# A nanobody interface on a clan AA aspartic protease

Target, a clan AA aspartic protease (possibly one domain of it): MLTLKVYSPSGDKNIVLTFKVDTGFAGGIILPYDIYAKLELTIAEEPYPLIGRFATGSAIKLYRAYTKVELEERAVFHVYAYSSPYIAKKLIGREFLNKLKLLLNGPQKTLEILNNFAKNNNT

Starting binder, a nanobody (VHH): QLQLVESGGGLVQAGGSLRLSCTASGSTYRMGWFRQGPGKEREFVAYILSDGSNIYYADSVKGRFTISRDNAKNTLYLQMNSLKSEDTAVYYCAARISPRSLFDVWGKGTRVTVSS

Predicted complex (target, then binder):
């Protein structure tokens, strides 16, 4: 579990949330739709949604907006936040993890951080 | 070094109209209006893409306010009709300079006061 501060497009609002890492998700972060809307991320949406699938095989439109996040008051970087009206999960994906690797000067430091979070989420 | 300068604020009676302008010193990706009323958090009002597409309004202003832009003048407009006392605020012009930015550039704001 990682704790992120997620900002609105204006920077005026923020919400601190705890996320589960999901290496199956290729994008940045996933937000519950009510939080996505509360942060006004809809005003910064890309024009063309992506197509995602539920485990049942049903397809949904997946909207995304570029936003700022802060990792436990240590590091700030920009990622796409993804959501859809049916999403209630908070997830971190590979685009976020790749940016974390670059910011923290390589894969060895990033692996150490992930191992620590895996221990804390144990089990 | 992009600069935004708002104008057109003032005192107006309820039910009246005002037109706000915002001139940008350079190109933008999206421009919009935000406002901050007395004792309130700053809130989104409207935005528009550089090509005039993808216009969005806050629910509180839909049907009363119209956003537009003149690309030849690098100027954003907000036509405010049927003004109410709750529209009293400092109105800010703000811009995103690319799809990979936030609303990072802000004007000083222009004050609108709606009296009964």
């Amino acid at each position: 579990m990682l704790t992120l501060k997620v900002y609105s497009p204006s920077g005026d609002k923020n919400i601190v949330l705890t996320f589960k890492v999901d290496t199956g998700f290729a994008g940045g972060i996933i937000l519950p739709y009510d939080i996505y809307a509360k942060l006004e991320l809809t005003i910064a949406e890309e024009p063309y949604p992506l197509i995602g699938r539920f485990a049942t095989g049903s397809a949904i439109k997946l909207y995304r907006a570029y936003t700022k996040v802060e990792l436990e008051e240590r590091a700030v970087f920009h990622v796409y936040a993804y959501s859809s009206p049916y999403i209630a999960k908070k997830l971190i994906g590979r685009e976020f993890l790749n940016k974390l690797k670059l910011l923290l000067n390589g894969p060895q430091k990033t692996l150490e951080i992930l191992n620590n979070f895996a221990k804390n989420n144990n089990t | 070094q992009l600069q935004l300068v708002e104008s057109g604020g003032g005192l107006v009676q309820a039910g009246g109209s005002l037109r706000l302008s915002c001139t940008a010193s350079g190109s933008t990706y999206r421009m919009g209006w935000f406002r901050q009323g007395p004792g309130k958090e700053r809130e989104f009002v409207a935005y528009i893409l550089s090509d005039g597409s993808n216009i969005y309004y806050a629910d509180s202003v839909k049907g009363r306010f119209t956003i537009s832009r003149d690309n030849a003048k690098n100027t954003l407009y907000l036509q405010m009709n049927s003004l109410k006392s709750e529209d009293t605020a400092v109105y800010y012009c703000a811009a995103r300079i690319s799809p990979r930015s936030l609303f990072d550039v802000w004007g000083k704001g222009t004050r609108v006061t709606v009296s009964s």

## The site

The site centered on a helical stretch of the target containing Ile43 and Ala44, followed by a loop through Glu45, Glu46 and Pro47. It also took in a loop carrying Pro9, Ser10 and Asp12, and strands carrying Tyr66, Thr67 and Tyr80. Numbering here is sequential along each chain and follows no antibody scheme.

In the starting complex, binder Phe34, Phe44, Tyr47 and Phe103 gathered around target Ile43, while binder Arg30 hydrogen-bonded to the target backbone at Ile43 and Glu45. Binder Arg42 formed a salt bridge with target Asp12, and binder Arg100 lay against target Tyr66 and Tyr80.

All structures were computed, so every effect on binding is a prediction and not a measurement. Each mutant was made from, and compared with, the best binder so far, called the incumbent.

## CDR3 and CDR1 at the target's tyrosines and Glu46

Arg100Gln, in CDR3, was predicted to be neutral, and the starting design remained the incumbent. Glutamine kept the contact with target Tyr66 but lost the one with Tyr80. Neither that contact nor the positive charge appeared essential.

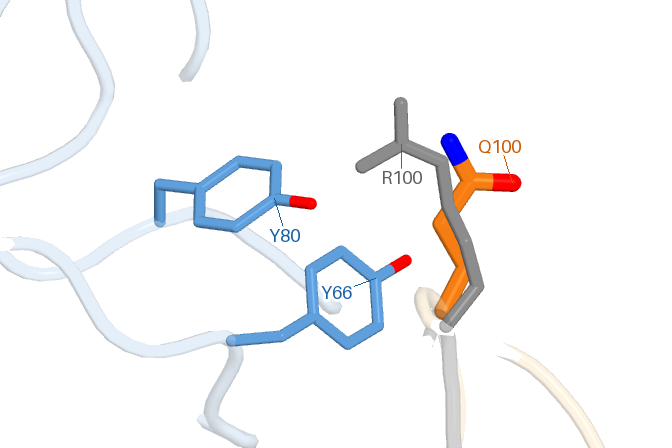
Arg100Gln beside target Tyr66 and Tyr80, with the old side chain in gray, the new one in orange and target residues in blue. Here and below, any dashes link polar atoms that lie close in one sampled model; only those that persist from model to model count as bonds in the text.

Tyr29Ser, in CDR1, ranked far worse and was dropped. The tyrosine had only grazed target Glu46 and Pro47, yet with serine the binder could not be placed reliably on the target. Such light contacts do not explain the loss; the ring may have supported the shape of its own loop.

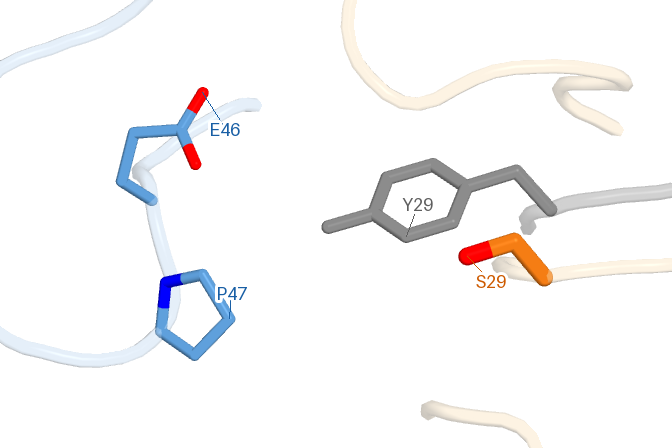
Tyr29Ser with target Glu46 and Pro47.

The predicted effect of Pro99Leu was strongly negative, so the proline stayed. It had made only glancing contact with target Glu46, Tyr66 and Tyr80, and the mutant gave no dependable binding geometry. Because proline restricts the backbone, it may have served to hold CDR3 in shape.

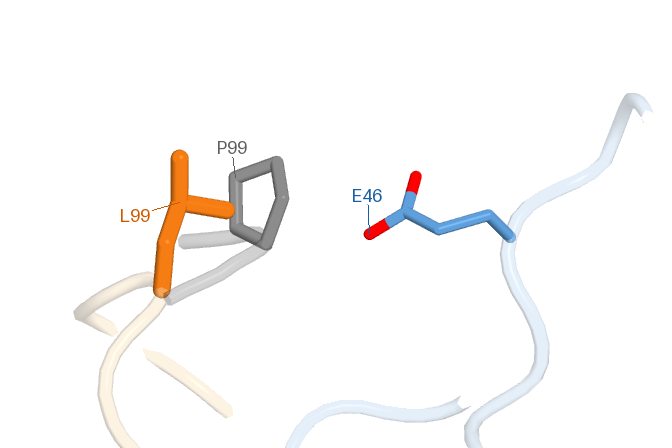
Pro99Leu near target Glu46, with the mutant laid onto the earlier design's pose.

## Around target Ile43, Ala44 and Pro47

Tyr47Ala/Asn54Arg came out ahead in the prediction and became the incumbent. Alanine gave up the tyrosine's contact with target Ile43. In CDR2, where asparagine had scarcely reached target Pro47, the longer arginine rested against it and hydrogen-bonded to its backbone. Elsewhere, binder Arg30 gained contact with target Ala44, and binder Phe34 lost contact with target Ile43. The new hold on the proline is a plausible source of the gain, but neither replacement was tested alone.

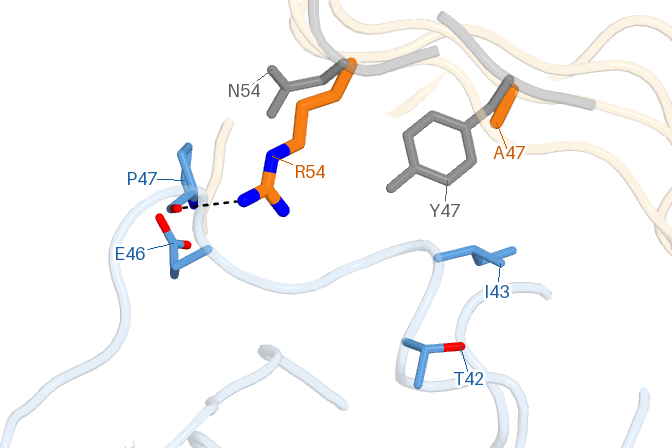
Tyr47Ala/Asn54Arg with target Thr42, Ile43, Glu46 and Pro47.

Arg54Ser/Phe103Leu ranked far worse than this new incumbent and was discarded. Binder Arg54 had held target Pro47, while binder Phe103 had touched target Pro9 and Ile43 and shared a main-chain hydrogen bond with Pro9. The mutant's placement was too uncertain for contacts to be read. Shrinking both side chains may have loosened separate anchors at once.

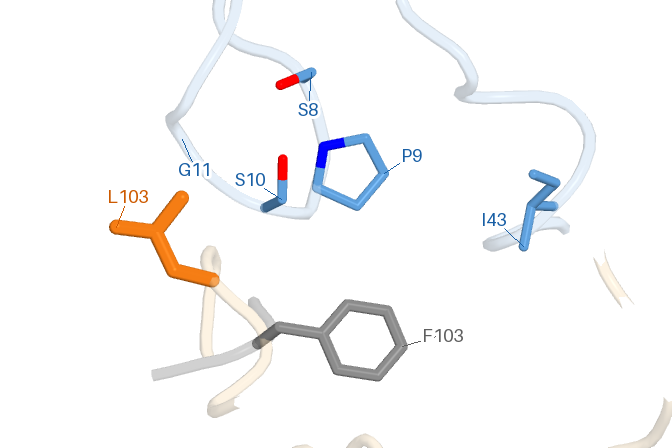
The Phe103Leu replacement with target Pro9, Ser10 and Ile43.

Arg96Met was predicted to be strongly beneficial and was carried forward. Arginine had hydrogen-bonded to the backbone of target Ala44, whereas methionine nestled against that residue. Burying a charged group carries a desolvation cost that a hydrogen bond may not repay, so a flexible, nonpolar side chain probably suited the alanine's small hydrophobic surface better.

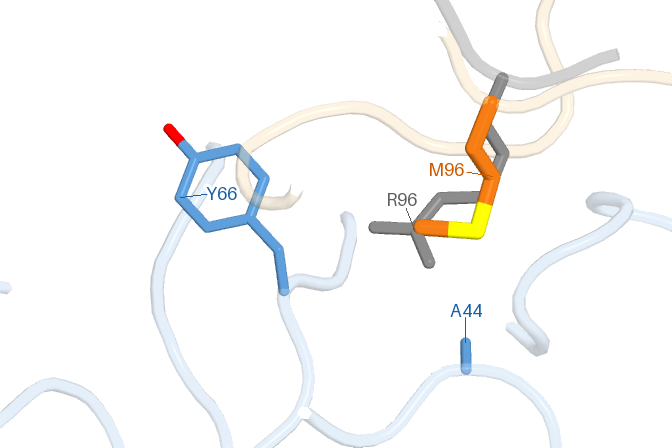
Arg96Met with target Ala44 and Tyr66.

## CDR1 along the target backbone

Arg30Trp ranked worse than the incumbent, which now carried Met96, and was not kept. Arginine had lain against target Ile43 and Ala44 and hydrogen-bonded to the backbone of both and of Glu45. Tryptophan preserved the packing but, of those bonds, only the one to Glu45. Binder Phe44 gained contact with target Glu40, and binder Arg54 a salt bridge with target Glu45. The rigid indole may have fitted this stretch of backbone less well.

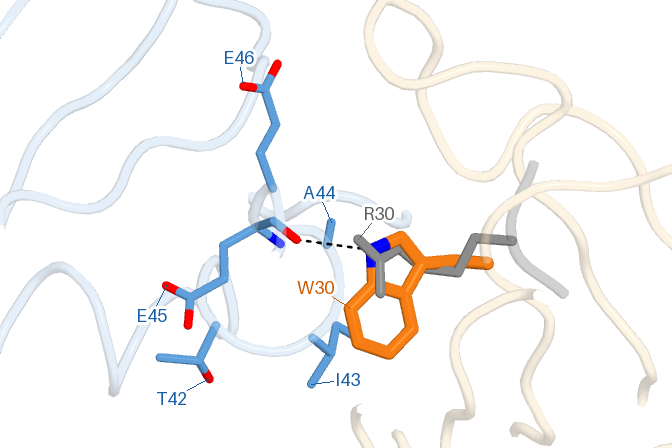
Arg30Trp with target residues Thr42 through Glu46.

For Arg30Gly/Tyr56Gly the predicted effect was negative, and the incumbent stood. Binder Gly30 made no lasting target contact, and Gly56 only brushed target Ile43, on which the tyrosine had rested. Binder Leu49 also lost target Pro47. New contacts, including binder Ala47 against target Ile43, did not compensate. Lost packing or the added flexibility of glycine could have been responsible, at either position.

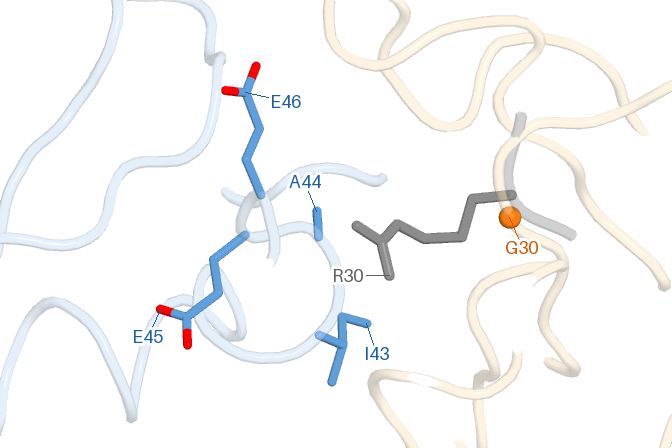
The Arg30Gly replacement with target Ile43, Ala44, Glu45 and Glu46.

Arg30Val/Arg100Gln came out level in the prediction and was not adopted. Valine hardly reached target Ile43 and made none of arginine's backbone bonds, while glutamine touched target Tyr66 and hydrogen-bonded to Tyr80. Binder Leu49 and Leu102 lost their contacts, but binder Phe44 met target Glu40, binder Arg54 paired with target Glu45, and binder Tyr56 bonded to the backbone of target Thr42. The bonds from Arg30 were therefore dispensable in this combination, perhaps because the interface rearranged around a compact side chain.

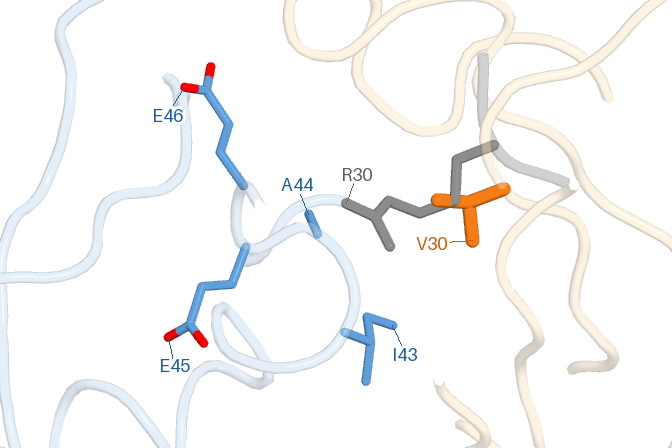
The Arg30Val replacement with target Ile43, Ala44, Glu45 and Glu46.

## The target's strands, its Pro9 loop and the base of CDR1

Leu102Phe ranked about the same as the incumbent, so leucine was retained. Leucine had contacted target Thr67, and the ring spread across Tyr66, Thr67, Lys68 and His78. A wider footprint on this surface did not by itself improve predicted binding.

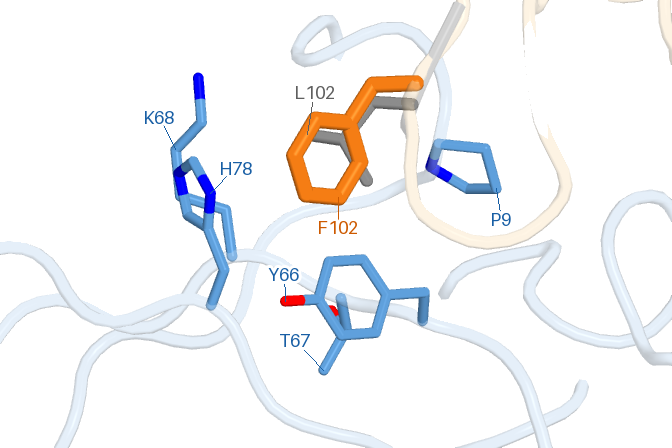
Leu102Phe with target Pro9, Tyr66, Thr67, Lys68 and His78.

Arg54Gln/Phe103Leu was predicted to be deleterious and was set aside. Glutamine still lay against target Pro47 but lacked the hydrogen bond. Leucine kept the packing and main-chain bond with target Pro9 but no longer reached Ile43. Target Ala44 lost its bond to binder Arg30 and its contact with binder Met96, although binder Tyr29 and Tyr56 gained hydrogen bonds. Since Phe103Leu again came with a change at binder position 54, its own share remained unknown.

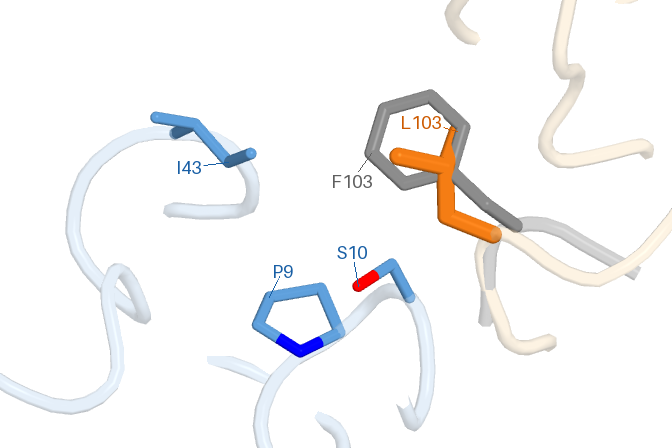
The Phe103Leu replacement with target Pro9, Ser10 and Ile43.

Met31Ser had a neutral predicted effect and left the incumbent in place. Neither side chain made persistent contact with the target, consistent with a position outside the interface.

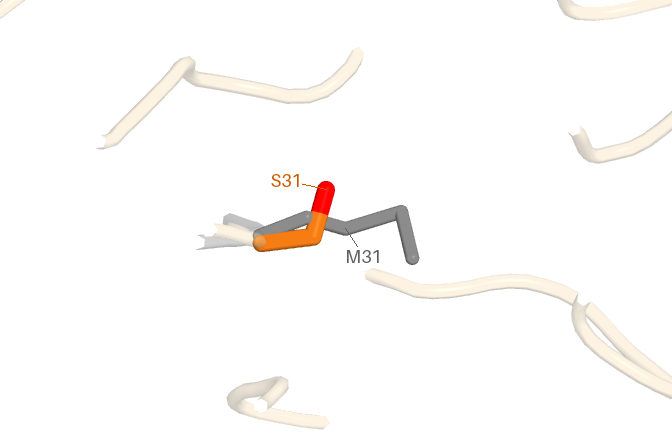
Met31Ser, with no target residue close enough to be drawn.

## CDR3 against target Tyr66 and Tyr80

Arg100Lys ranked level with the incumbent and was not taken up. Lysine kept the contacts with target Tyr66 and Tyr80 without arginine's close approach to the like-charged target Lys99. Relieving that repulsion apparently mattered little.

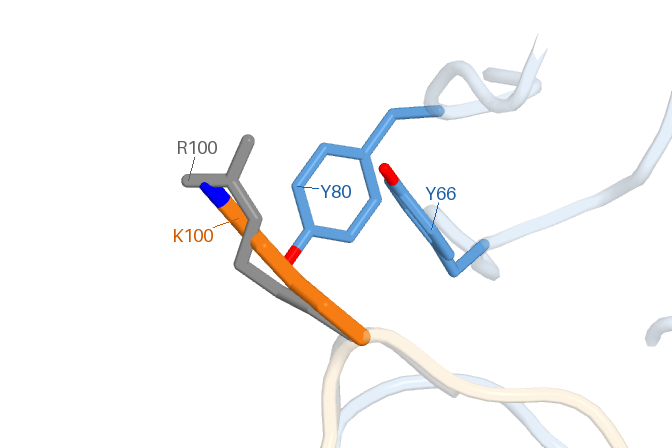
Arg100Lys with target Tyr66 and Tyr80.

Arg100Phe came out behind in the prediction, and arginine stayed. Phenylalanine also lay against both target tyrosines and removed the charge near target Lys99. Binder Tyr29 even gained a hydrogen bond to target Glu46, and binder Phe103 a contact with target Ser10. These contacts do not explain the decline, though the tolerance of glutamine and lysine suggests that the position preferred a flexible, polar side chain.

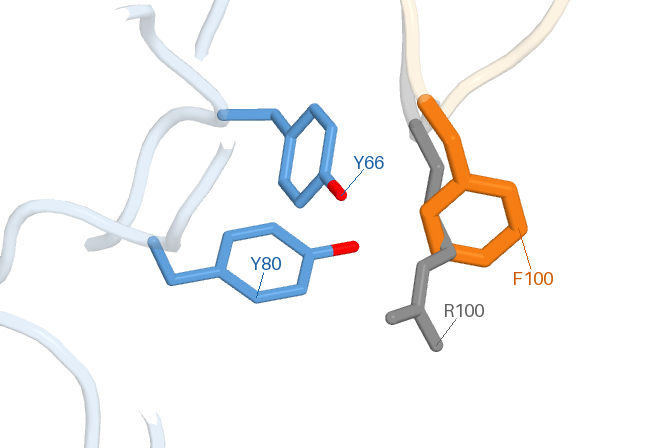
Arg100Phe with target Tyr66 and Tyr80.

Pro99Ser/Arg100Trp ranked worse and was dropped. Serine, like proline, only skimmed target Glu46, Tyr66 and Tyr80. Tryptophan kept arginine's contacts with both tyrosines and added a hydrogen bond to Tyr80. A looser loop or an unsuitable aromatic ring would each fit the earlier single mutants, but this pair could not separate them.

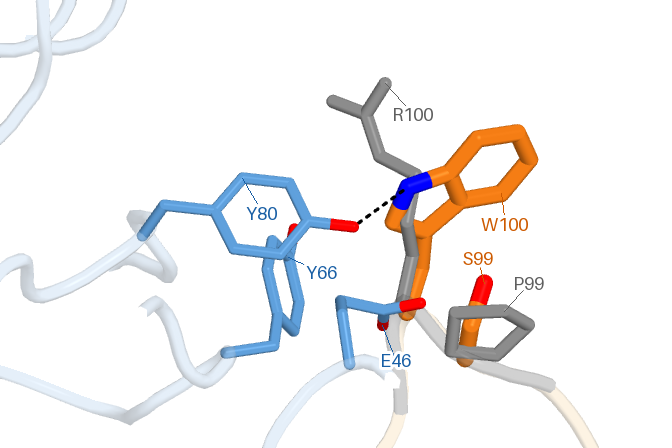
Pro99Ser/Arg100Trp with target Glu46, Tyr66 and Tyr80.

## The target's prolines

Tyr29Ile/Arg54Phe was predicted to be strongly deleterious and was not kept. Isoleucine lost the tyrosine's faint contacts with target Glu46 and Pro47. Phenylalanine rested on target Pro47, but its ring could not donate arginine's hydrogen bond. Binder Arg30 lost its bond to target Ala44, while binder Tyr56 gained one to target Thr42. The result echoed Tyr29Ser, although either replacement could have contributed.

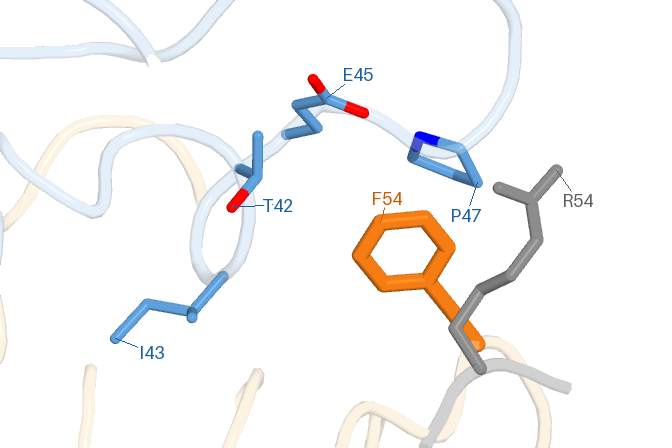
The Arg54Phe replacement with target Thr42, Ile43, Glu45 and Pro47.

Leu49Phe/Phe103Trp had a negative predicted effect, and the incumbent held. Binder Phe49 contacted target Pro47 as leucine had. Tryptophan preserved the interactions with target Pro9 and Ile43 and also reached Ser10. Binder Leu102 gained contact with target Pro9, but binder Arg30 stopped packing against target Ile43. The extra bulk may have disturbed neighboring residues, though the contacts gave no clear cause.

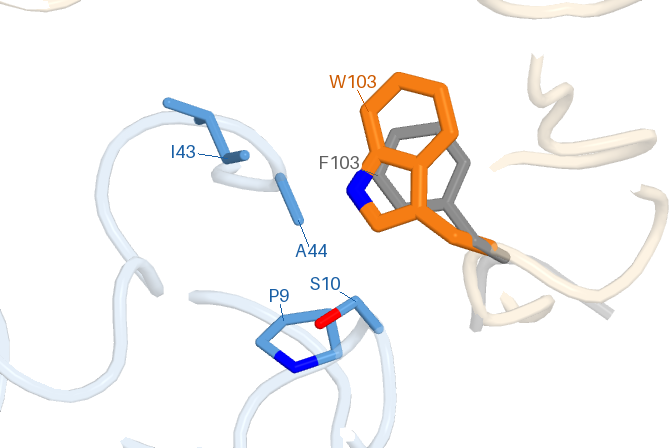
The Phe103Trp replacement with target Pro9, Ser10, Ile43 and Ala44.

## The whole interface

The best design overall carried Tyr47Ala/Asn54Arg/Arg96Met. It ranked far better than the starting nanobody, and its interface was predicted with confidence.

Its sequence: QLQLVESGGGLVQAGGSLRLSCTASGSTYRMGWFRQGPGKEREFVAAILSDGSRIYYADSVKGRFTISRDNAKNTLYLQMNSLKSEDTAVYYCAAMISPRSLFDVWGKGTRVTVSS

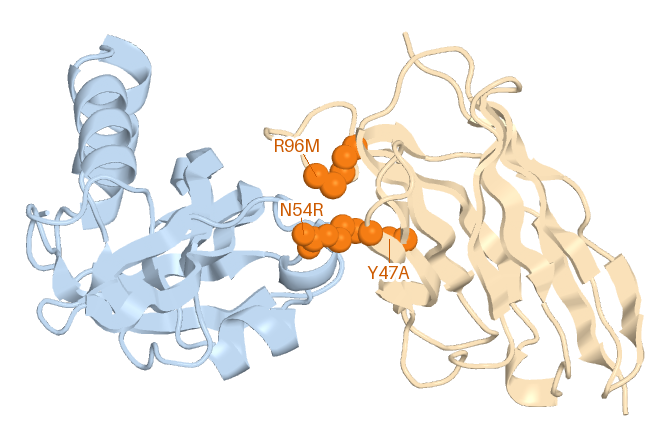
The final complex, with the target in pale blue, the binder in pale orange and the side chains of Tyr47Ala/Asn54Arg/Arg96Met as orange spheres.

The predictions favored a binder that covered target Ile43 and Ala44 with nonpolar surface and offered hydrogen bonds to the nearby backbone. The clearest preference was for methionine over arginine at binder position 96, against target Ala44. A long hydrogen-bond donor at binder position 54, reaching target Pro47, was favored together with a small residue at binder position 47.

Binder Arg30, Phe44, Tyr56 and Phe103 surrounded target Ile43, although valine could stand in at position 30 alongside Arg100Gln. Binder Phe34, Phe103 and Trp106 covered the target's Pro9 loop, binder Arg42 paired with target Asp12, and binder Leu49 met target Pro47. The predictions also favored keeping binder Tyr29 and Pro99 despite their slight contacts, and a flexible polar residue, whether arginine, lysine or glutamine, at binder position 100.

They disfavored tryptophan at binder position 30, aromatic rings at 100, glycines at 30 and 56 together, and the paired changes that shrank positions 54 and 103 or enlarged 49 and 103. On this target, introducing a larger aromatic side chain never improved predicted binding, even when it touched more of the surface.